Target, ferrous iron transport protein A from Micrococcales: MKDLSRVASRLGKRRVPVAARVPRTLDSVAIGEAGVTVSGFRADVAPEIGRRLGDLGFVVGAPVTVVRRAPFSGPVIVDIAGYEIALRVGEARRIVVSEAR

Starting design, a 77-residue minibinder: QFLDELKKKNPVTVFKNTEEVYKIQNKVYEVYKESGLSEKQFLEFLKKDPLKAKKLLKNLSDEELIKFYKMMGFDFQ

Modelled complex:
């Protein structure tokens, strides 16, 4: 089944991903987690929604920190662009994030 | 007026008064802790009948309860 020469040439420390990977979104970021930056929006986010989120400071490369979480899967309170703002979980799910490299 | 405010929709909803968000959510959570229901059951009760929810959540003003519903994304037709 496995071709050893193919495996060796592809093993430059890269893990073979599962066939479908869900991108990490802001609603999954732990309170106080360091090194988190905005990397975009989910593919199904309408351009107008992305523009509104960008106007709030959610632009590619922007650092973001989760400060608190409200009970009941309520709003996520984040620090973005020098200020605090609360997002519903549905809004946080729209925002794709990257971890520190 | 209460029901009418609940029916207003916003395609992107954010809240800049973050201390108020936390305060309102905790007020509802305290009532939940006394309810004997699961979180799912409690939230479904509030979602199903906002007028009964208002009677249950006497520790919230109408304005606070409206904000809570918007924070949770509960839709009304």
């Amino acid at each position: 089944m496995k071709d050893l020469s193919r495996v060796a040439s592809r093993l430059g420390k890269r893990r073979v991903p599962v066939a479908a990977r869900v991108p990490r979104t802001l609603d999954s970021v732990a309170i106080g987690e360091a090194g988190v930056t905005v990397s975009g929006f989910r593919a199904d986010v309408a351009p107008e929604i992305g523009r509104r989120l960008g106007d709030l400071g959610f632009v590619v490369g922007a650092p973001v920190t989760v400060v608190r979480r409200a009970p009941f899967s309520g709003p996520v309170i984040v620090d973005i662009a020098g200020y605090e703002i609360a997002l519903r979980v549905g809004e946080a799910r729209r925002i794709v994030v990257s971890e520190a490299r | 007026q209460f029901l009418d405010e609940l029916k207003k929709k916003n395609p992107v909803t954010v809240f800049k008064n973050t201390e108020e968000v936390y305060k309102i959510q905790n007020k509802v959570y305290e009532v939940y802790k006394e309810s004997g229901l699961s979180e799912k059951q409690f939230l479904e009760f509030l979602k199903k009948d906002p007028l009964k929810a208002k009677k249950l959540l006497k520790n919230l003003s109408d304005e606070e309860l409206i904000k809570f519903y918007k924070m949770m994304g509960f839709d009304f037709q």

The site on the target has three parts. Helical residues Ile49, Arg52, Leu53, Leu56, Glu91 and Arg94 lie at one end. In the middle is the strand from Tyr83 to Leu87, with Arg88 just beyond it and Arg68 and Ile77 nearby. At the other end, the stretch from Ala70 to Pro75 forms a turn carrying Phe72. The binder lays its short strand along the target's, rests its second helix beside it and surrounds Phe72 with helical side chains. All structures here are computer models, and every binding effect is predicted from them rather than measured.

The first variant is Tyr22Glu, in the binder's second helix, and on a quick computational pass it seems to help binding. The tyrosine lies against the target's Arg68 and Ile77. Glutamate keeps both contacts and adds a salt bridge to Arg68. An acid suits that positive neighbor, though the gain could also come from shedding the tyrosine. Glu22 is carried forward.

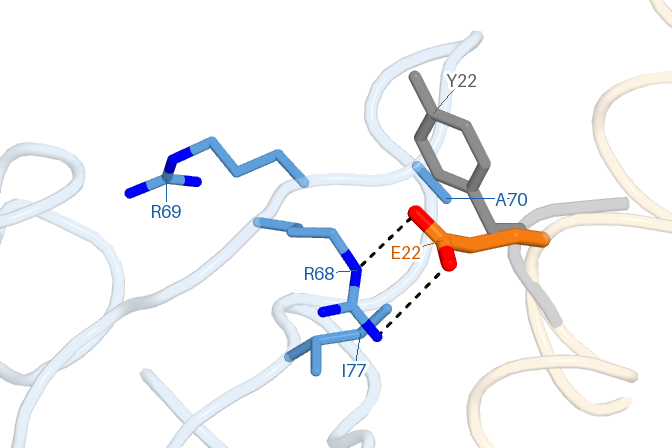
Tyr22Glu beside the target's Arg68 and Ile77, with the old side chain gray, the new one orange and target residues blue. Dashes in these pictures mark polar contacts in a single prediction; the description keeps to bonds found in a majority of the models.

For Thr13Val, in the binder's strand, the model expects binding to fall relative to the best design so far. Valine is about the same size as threonine but has no hydroxyl. It still touches the target's Arg88 and keeps the backbone hydrogen bond to Glu91, but the side-chain hydrogen bond to Arg88 is gone, which may be the cost in this pose. Thr13 stays.

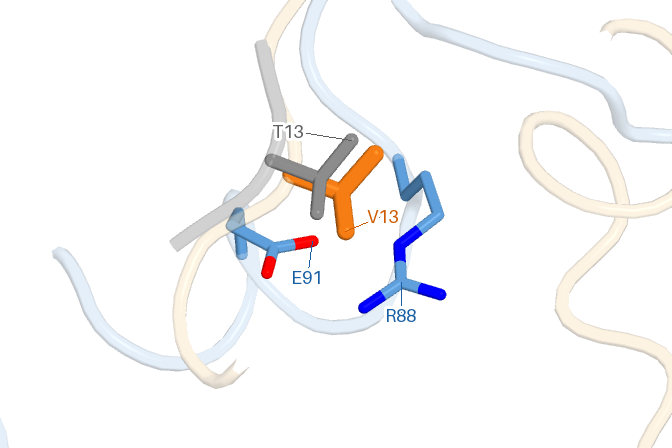
Thr13Val with the target's Arg88 and Glu91.

Phe15Tyr, further along the strand, is expected to weaken binding. Both residues pair with the target's Ala86 through the backbone, so the local contact is unchanged. The losses are elsewhere: binder Pro11 and Thr13 drop their backbone hydrogen bonds to Arg94 and Glu91, and binder Lys16 leaves Ile85. That suggests the strand sits less well overall, and the substitution is dropped.

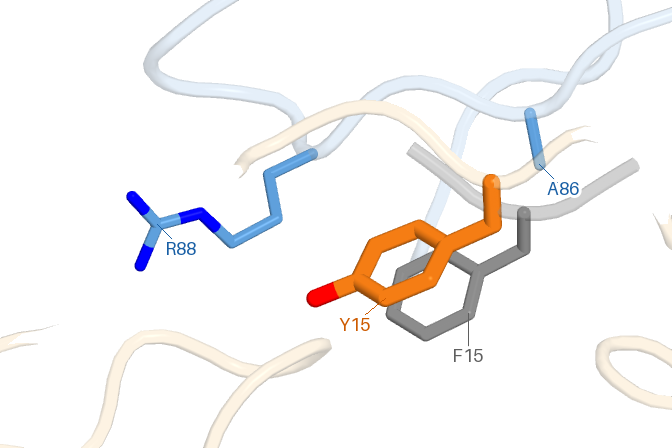
Phe15Tyr with the target's Ala86 and Arg88.

In the prediction, Thr18Asn renders the binder far less sticky toward the target. From the second helix, threonine hydrogen-bonds to the target's Arg68 and Glu84 while nestling against Ile77, Glu84, Ile85 and Ala86. Asparagine keeps only the Ile77 contact and the bond to Glu84, and binder Val14 and Lys16 both lose Ile85. This spot probably needs threonine's compact pairing of a methyl and a hydroxyl, so Thr18 stays.

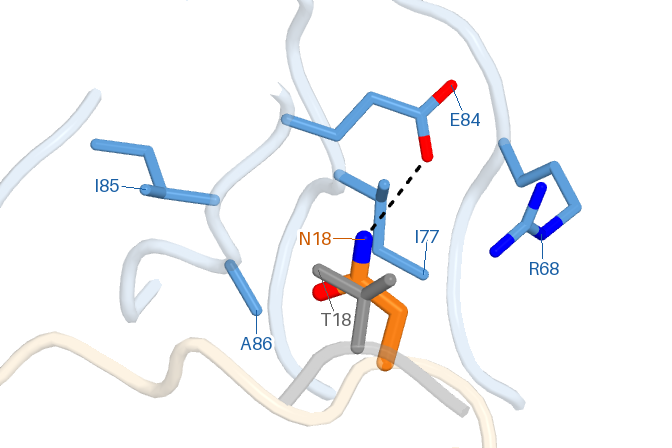
Thr18Asn with the target's Arg68, Ile77, Glu84, Ile85 and Ala86.

Modelled together, Gln25Lys and Tyr29Trp seem to hurt binding badly. Both sit in the second helix, facing the target's turn. Lysine keeps Ala70 and Pro71 and gains a hydrogen bond to the Pro71 backbone, but gives up Pro75. Tryptophan touches Pro71 and Phe72 just as tyrosine does, while binder Val21 loses Ala86. A charge on this largely nonpolar surface or an oversized ring could be responsible. The variant cannot separate them, and neither is kept.

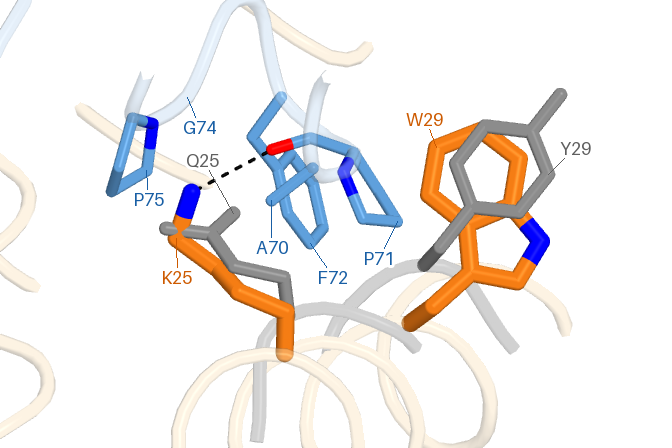
Gln25Lys and Tyr29Trp with the target's Ala70, Pro71, Phe72 and Pro75.

For Glu22Phe combined with Met72Gln, the model expects binding to hold. Phenylalanine gives up the salt bridge but spreads across the target's Arg68, Arg69, Ala70 and Ile77. In the binder's fifth helix, glutamine only grazes the turn where methionine rests on the target's Phe72, and binder Phe68 now reaches that ring. Binder Thr18 and Val21 lose Ala86, and Gln25 loses Pro75. Gains and losses may cancel, and the pair is not adopted.

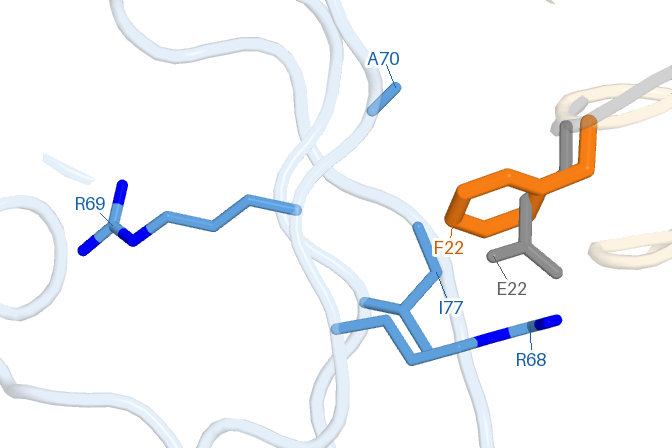
Glu22Phe with the target's Arg68, Arg69, Ala70 and Ile77.

Glu22Val on its own is expected to leave binding about as is. Valine touches only the target's Arg68, with no salt bridge and no Ile77 contact. The charge pair is therefore dispensable, and the contacts don't explain why glutamate outperforms tyrosine yet only ties with valine. Glu22 remains.

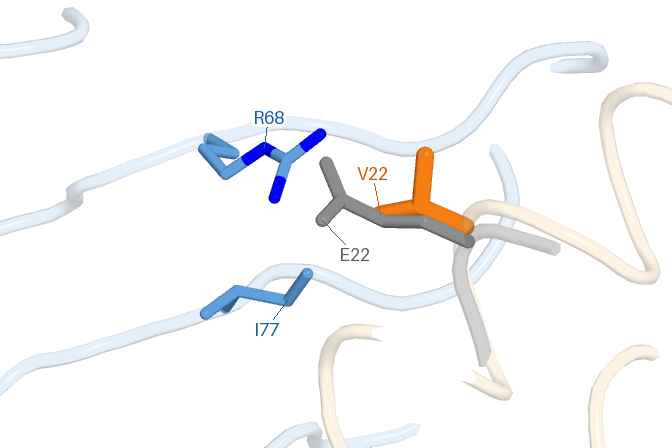
Glu22Val with the target's Arg68 and Ile77.

Val14Ser with Asn26Asp makes the binder much less sticky in the model. From the binder's strand, Val14 fits against the target's Leu56, Ile85 and Leu87, whereas serine finds no lasting partner. Asn26, in the second helix, only brushes Pro71, and aspartate makes no consistent contact. The backbone bonds to Arg94 and Glu91 also go, as does binder Thr18's contact with Ala86, although binder Glu39 gains a bond to the Phe72 backbone. Leaving a hydrophobic patch uncovered is the likelier cause, but neither substitution is tested alone. Both are discarded.

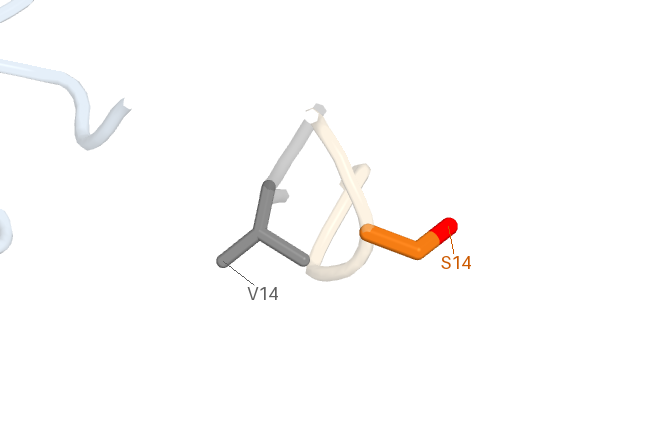
Val14Ser, with the old binder laid onto the new pose and no target residue close enough to draw.

Leu43Trp, in the third helix, looks binding-neutral in the calculation. Either side chain touches the target's Phe72. With the larger ring, binder Gln25 gains hydrogen bonds to the backbone of Pro71 and Phe72 and binder Glu22 reaches Ala70, but binder Tyr29 loses Pro71 and Met72 loses Phe72. The extra bulk appears to rearrange the pocket without improving it, so Leu43 stays.

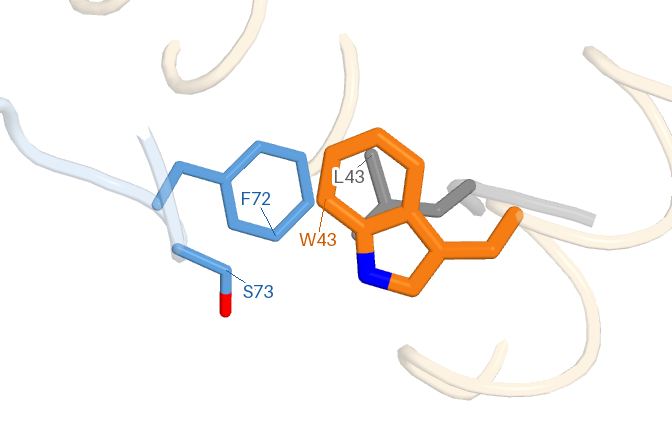
Leu43Trp with the target's Phe72 and Ser73.

For Val12Leu together with Gln25Phe, the model expects binding to rise. In the loop before the binder's strand, leucine keeps valine's contacts with the target's Ile49 and Arg52 and extends to Leu53 and Glu91. Phenylalanine keeps Ala70, Pro71 and Pro75 and adds Phe72 and Gly74, a sensible setting for a flat, nonpolar ring. Binder Lys16, Phe68 and Met71 also pick up Tyr83, Phe72 and Ala86, respectively. This variant alone cannot divide the credit, and both substitutions join the best design so far.

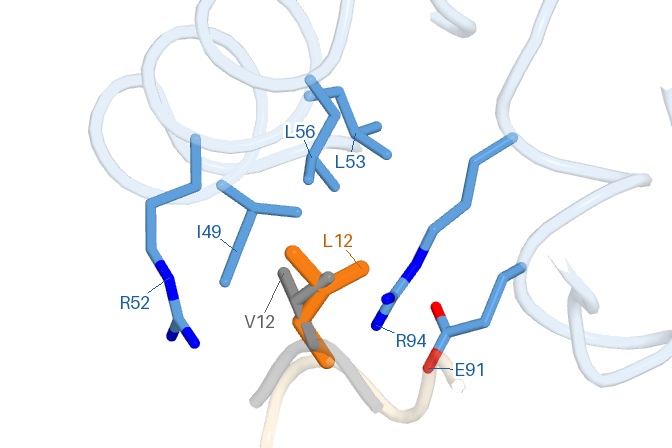
Val12Leu with the target's Ile49, Arg52, Leu53 and Glu91.

Thr13Val, tried on this new background, is expected to make little difference to binding. Here the threonine holds only its backbone bond to the target's Glu91, so there is no side-chain bond to lose, which may be why the earlier penalty disappears. Valine keeps the Glu91 bond, touches Arg88 and pairs with its backbone. Binder Asn10 also bonds to Arg88, while Pro11 loses Ile49. Thr13 is retained.

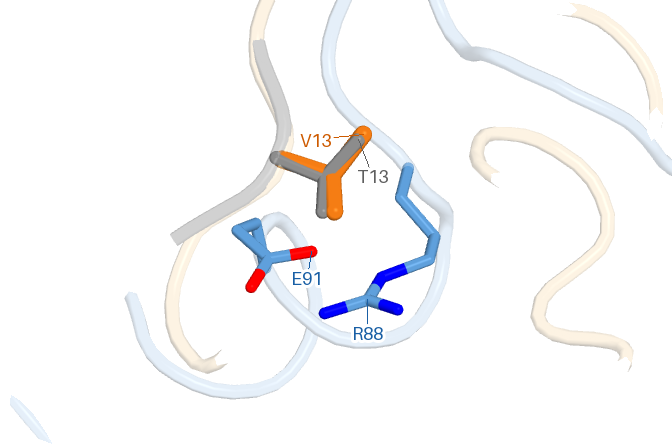
Thr13Val with the target's Arg88 and Glu91.

Met72Arg leaves the binder's predicted stickiness about the same. Arginine's long aliphatic stem can stand in for methionine against the target's Phe72, and the residue adds a hydrogen bond to that phenylalanine's backbone. Binder Thr13 also pairs with the Arg88 backbone. The extra bonds bring no clear benefit, and Met72 stays.

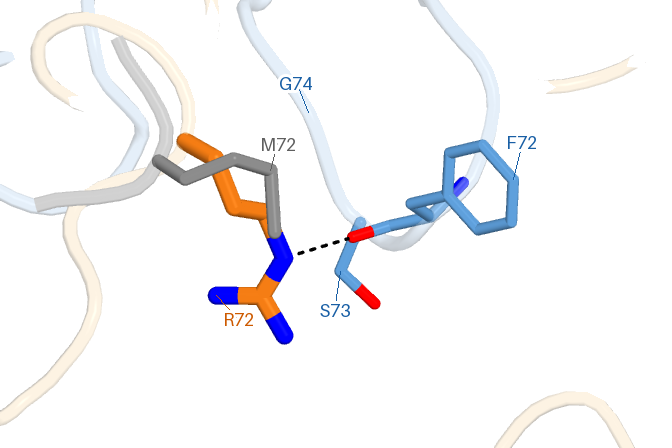
Met72Arg with the target's Phe72, Ser73 and Gly74.

Met72Asp, by contrast, seems to hurt binding in the model. Aspartate loses the target's Phe72 and only skims Arg88, and binder Phe25 slips off Gly74. Glutamine also gave up most of this contact without a net penalty, albeit alongside another substitution. The trouble may thus be a short, negatively charged side chain at the edge of a hydrophobic pocket. It is not kept.

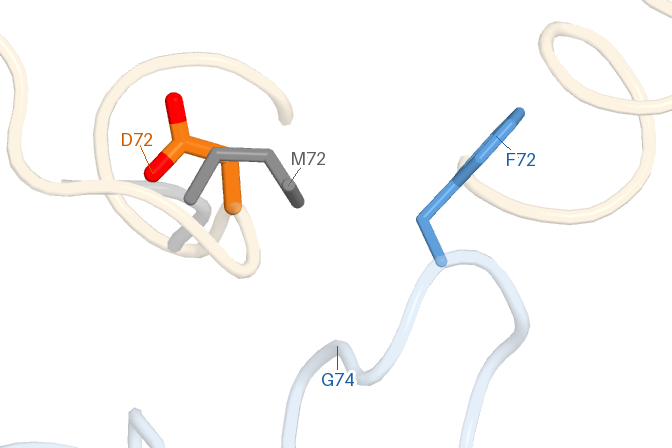
Met72Asp with the target's Phe72 and Gly74.

For the reversion Leu12Val, the model expects binding to stay about level. Valine retreats from the target's Leu53 and Glu91 but keeps Ile49 and Arg52, and binder Thr13 gains backbone pairing with Arg88. Since Phe25 is still present, this points to Gln25Phe as the main source of that pair's gain. Leu12 stays, as reverting offers no advantage.

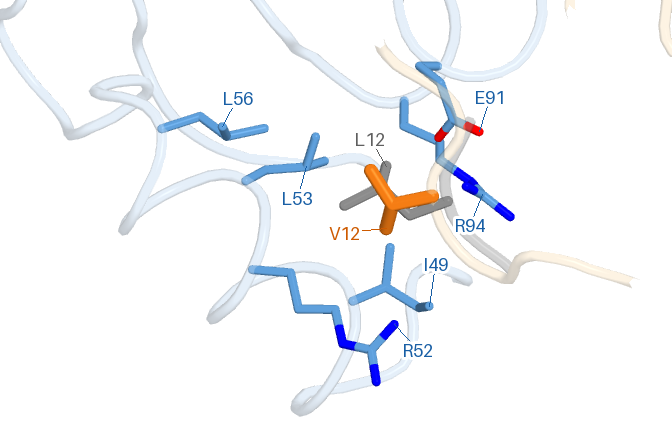
Leu12Val with the target's Ile49, Arg52, Leu53 and Glu91.

Phe15Tyr, revisited with Leu12 and Phe25 in place, is expected to improve binding. The backbone pairing with the target's Ala86 is again unchanged, but this time the neighboring contacts survive and binder Thr13 adds a backbone bond to Arg88. That bond also appears in neutral variants, and the new hydroxyl has no evident target partner, so the contacts don't fully explain the gain. Tyr15 is carried forward.

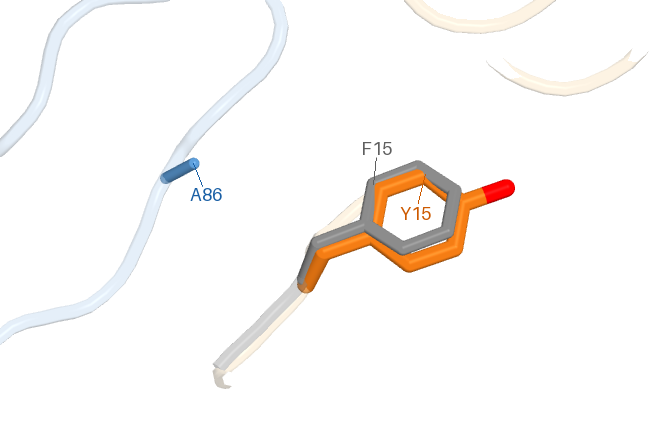
Phe15Tyr with the target's Ala86.

Met71Ala, in the fifth helix, leaves the modelled binder about as sticky as the best design so far. Methionine spans the target's Pro75, Ala86, Leu87 and Arg88, while alanine reaches only Pro75. Binder Tyr15 moves against Ala86 as Val21 leaves it, and Lys16 loses Tyr83. Methionine's broad contact apparently contributes little, or is partly compensated. Met71 remains.

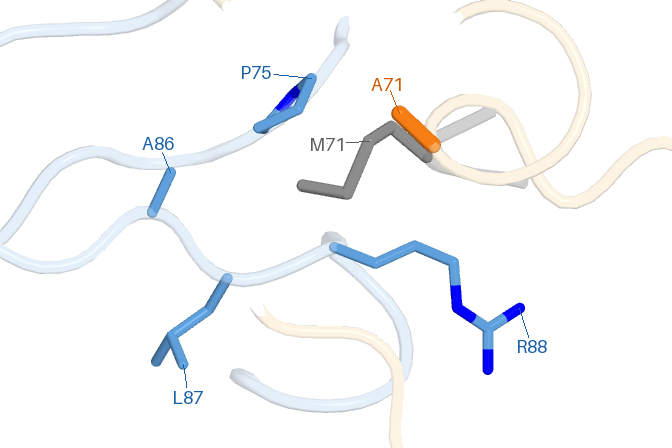
Met71Ala with the target's Pro75, Ala86, Leu87 and Arg88.

Phe25Tyr seems binding-neutral by prediction. The ring still covers the target's Ala70, Pro71, Phe72 and Pro75 and now touches Gly74, while binder Val21 loses Pro75 and Met71 loses Leu87. The hydroxyl forms no new bond to the target, so the ring itself is probably what counts. Phe25 stays.

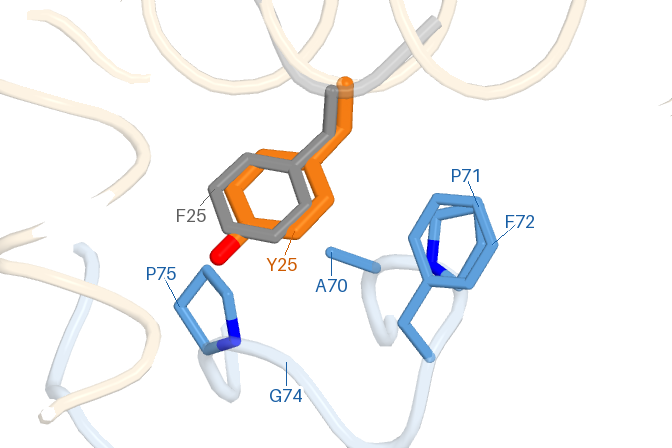
Phe25Tyr with the target's Ala70, Pro71, Phe72, Gly74 and Pro75.

The best design overall carries Val12Leu, Phe15Tyr, Tyr22Glu and Gln25Phe. It is predicted to bind far better than the starting design, and its interface is modelled with confidence.

Final sequence: QFLDELKKKNPLTVYKNTEEVEKIFNKVYEVYKESGLSEKQFLEFLKKDPLKAKKLLKNLSDEELIKFYKMMGFDFQ

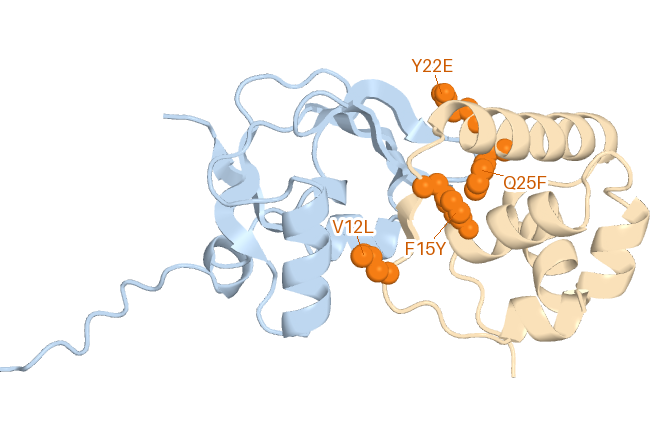
The final complex, with the target pale blue, the binder pale orange and side chains that differ from the start as orange spheres.

For this target, the predictions favor a binder strand whose backbone pairs with Ala86 and Arg88, with a hydrophobic residue at binder position 14 covering the target's Leu56, Ile85 and Leu87. They favor threonine at position 18, combining a close fit with a hydrogen bond to Glu84, and an aromatic ring at 25 across the Ala70 to Pro75 turn. The target's Phe72 sits in a largely nonpolar pocket, lined by binder residues including Val28, Tyr29, Tyr32, Phe42, Leu43 and Phe68, where extra bulk at 43 adds nothing.

There is more freedom elsewhere on the binder: valine or leucine at 12, glutamate or valine at 22, methionine or alanine at 71, and methionine or arginine at 72. Positions 13 and 15 depend on their surroundings, so recheck them after other substitutions. The models argue against asparagine at 18 and aspartate at 72, and strongly against Ser14 with Asp26 or Lys25 with Trp29, though these were only tested as pairs.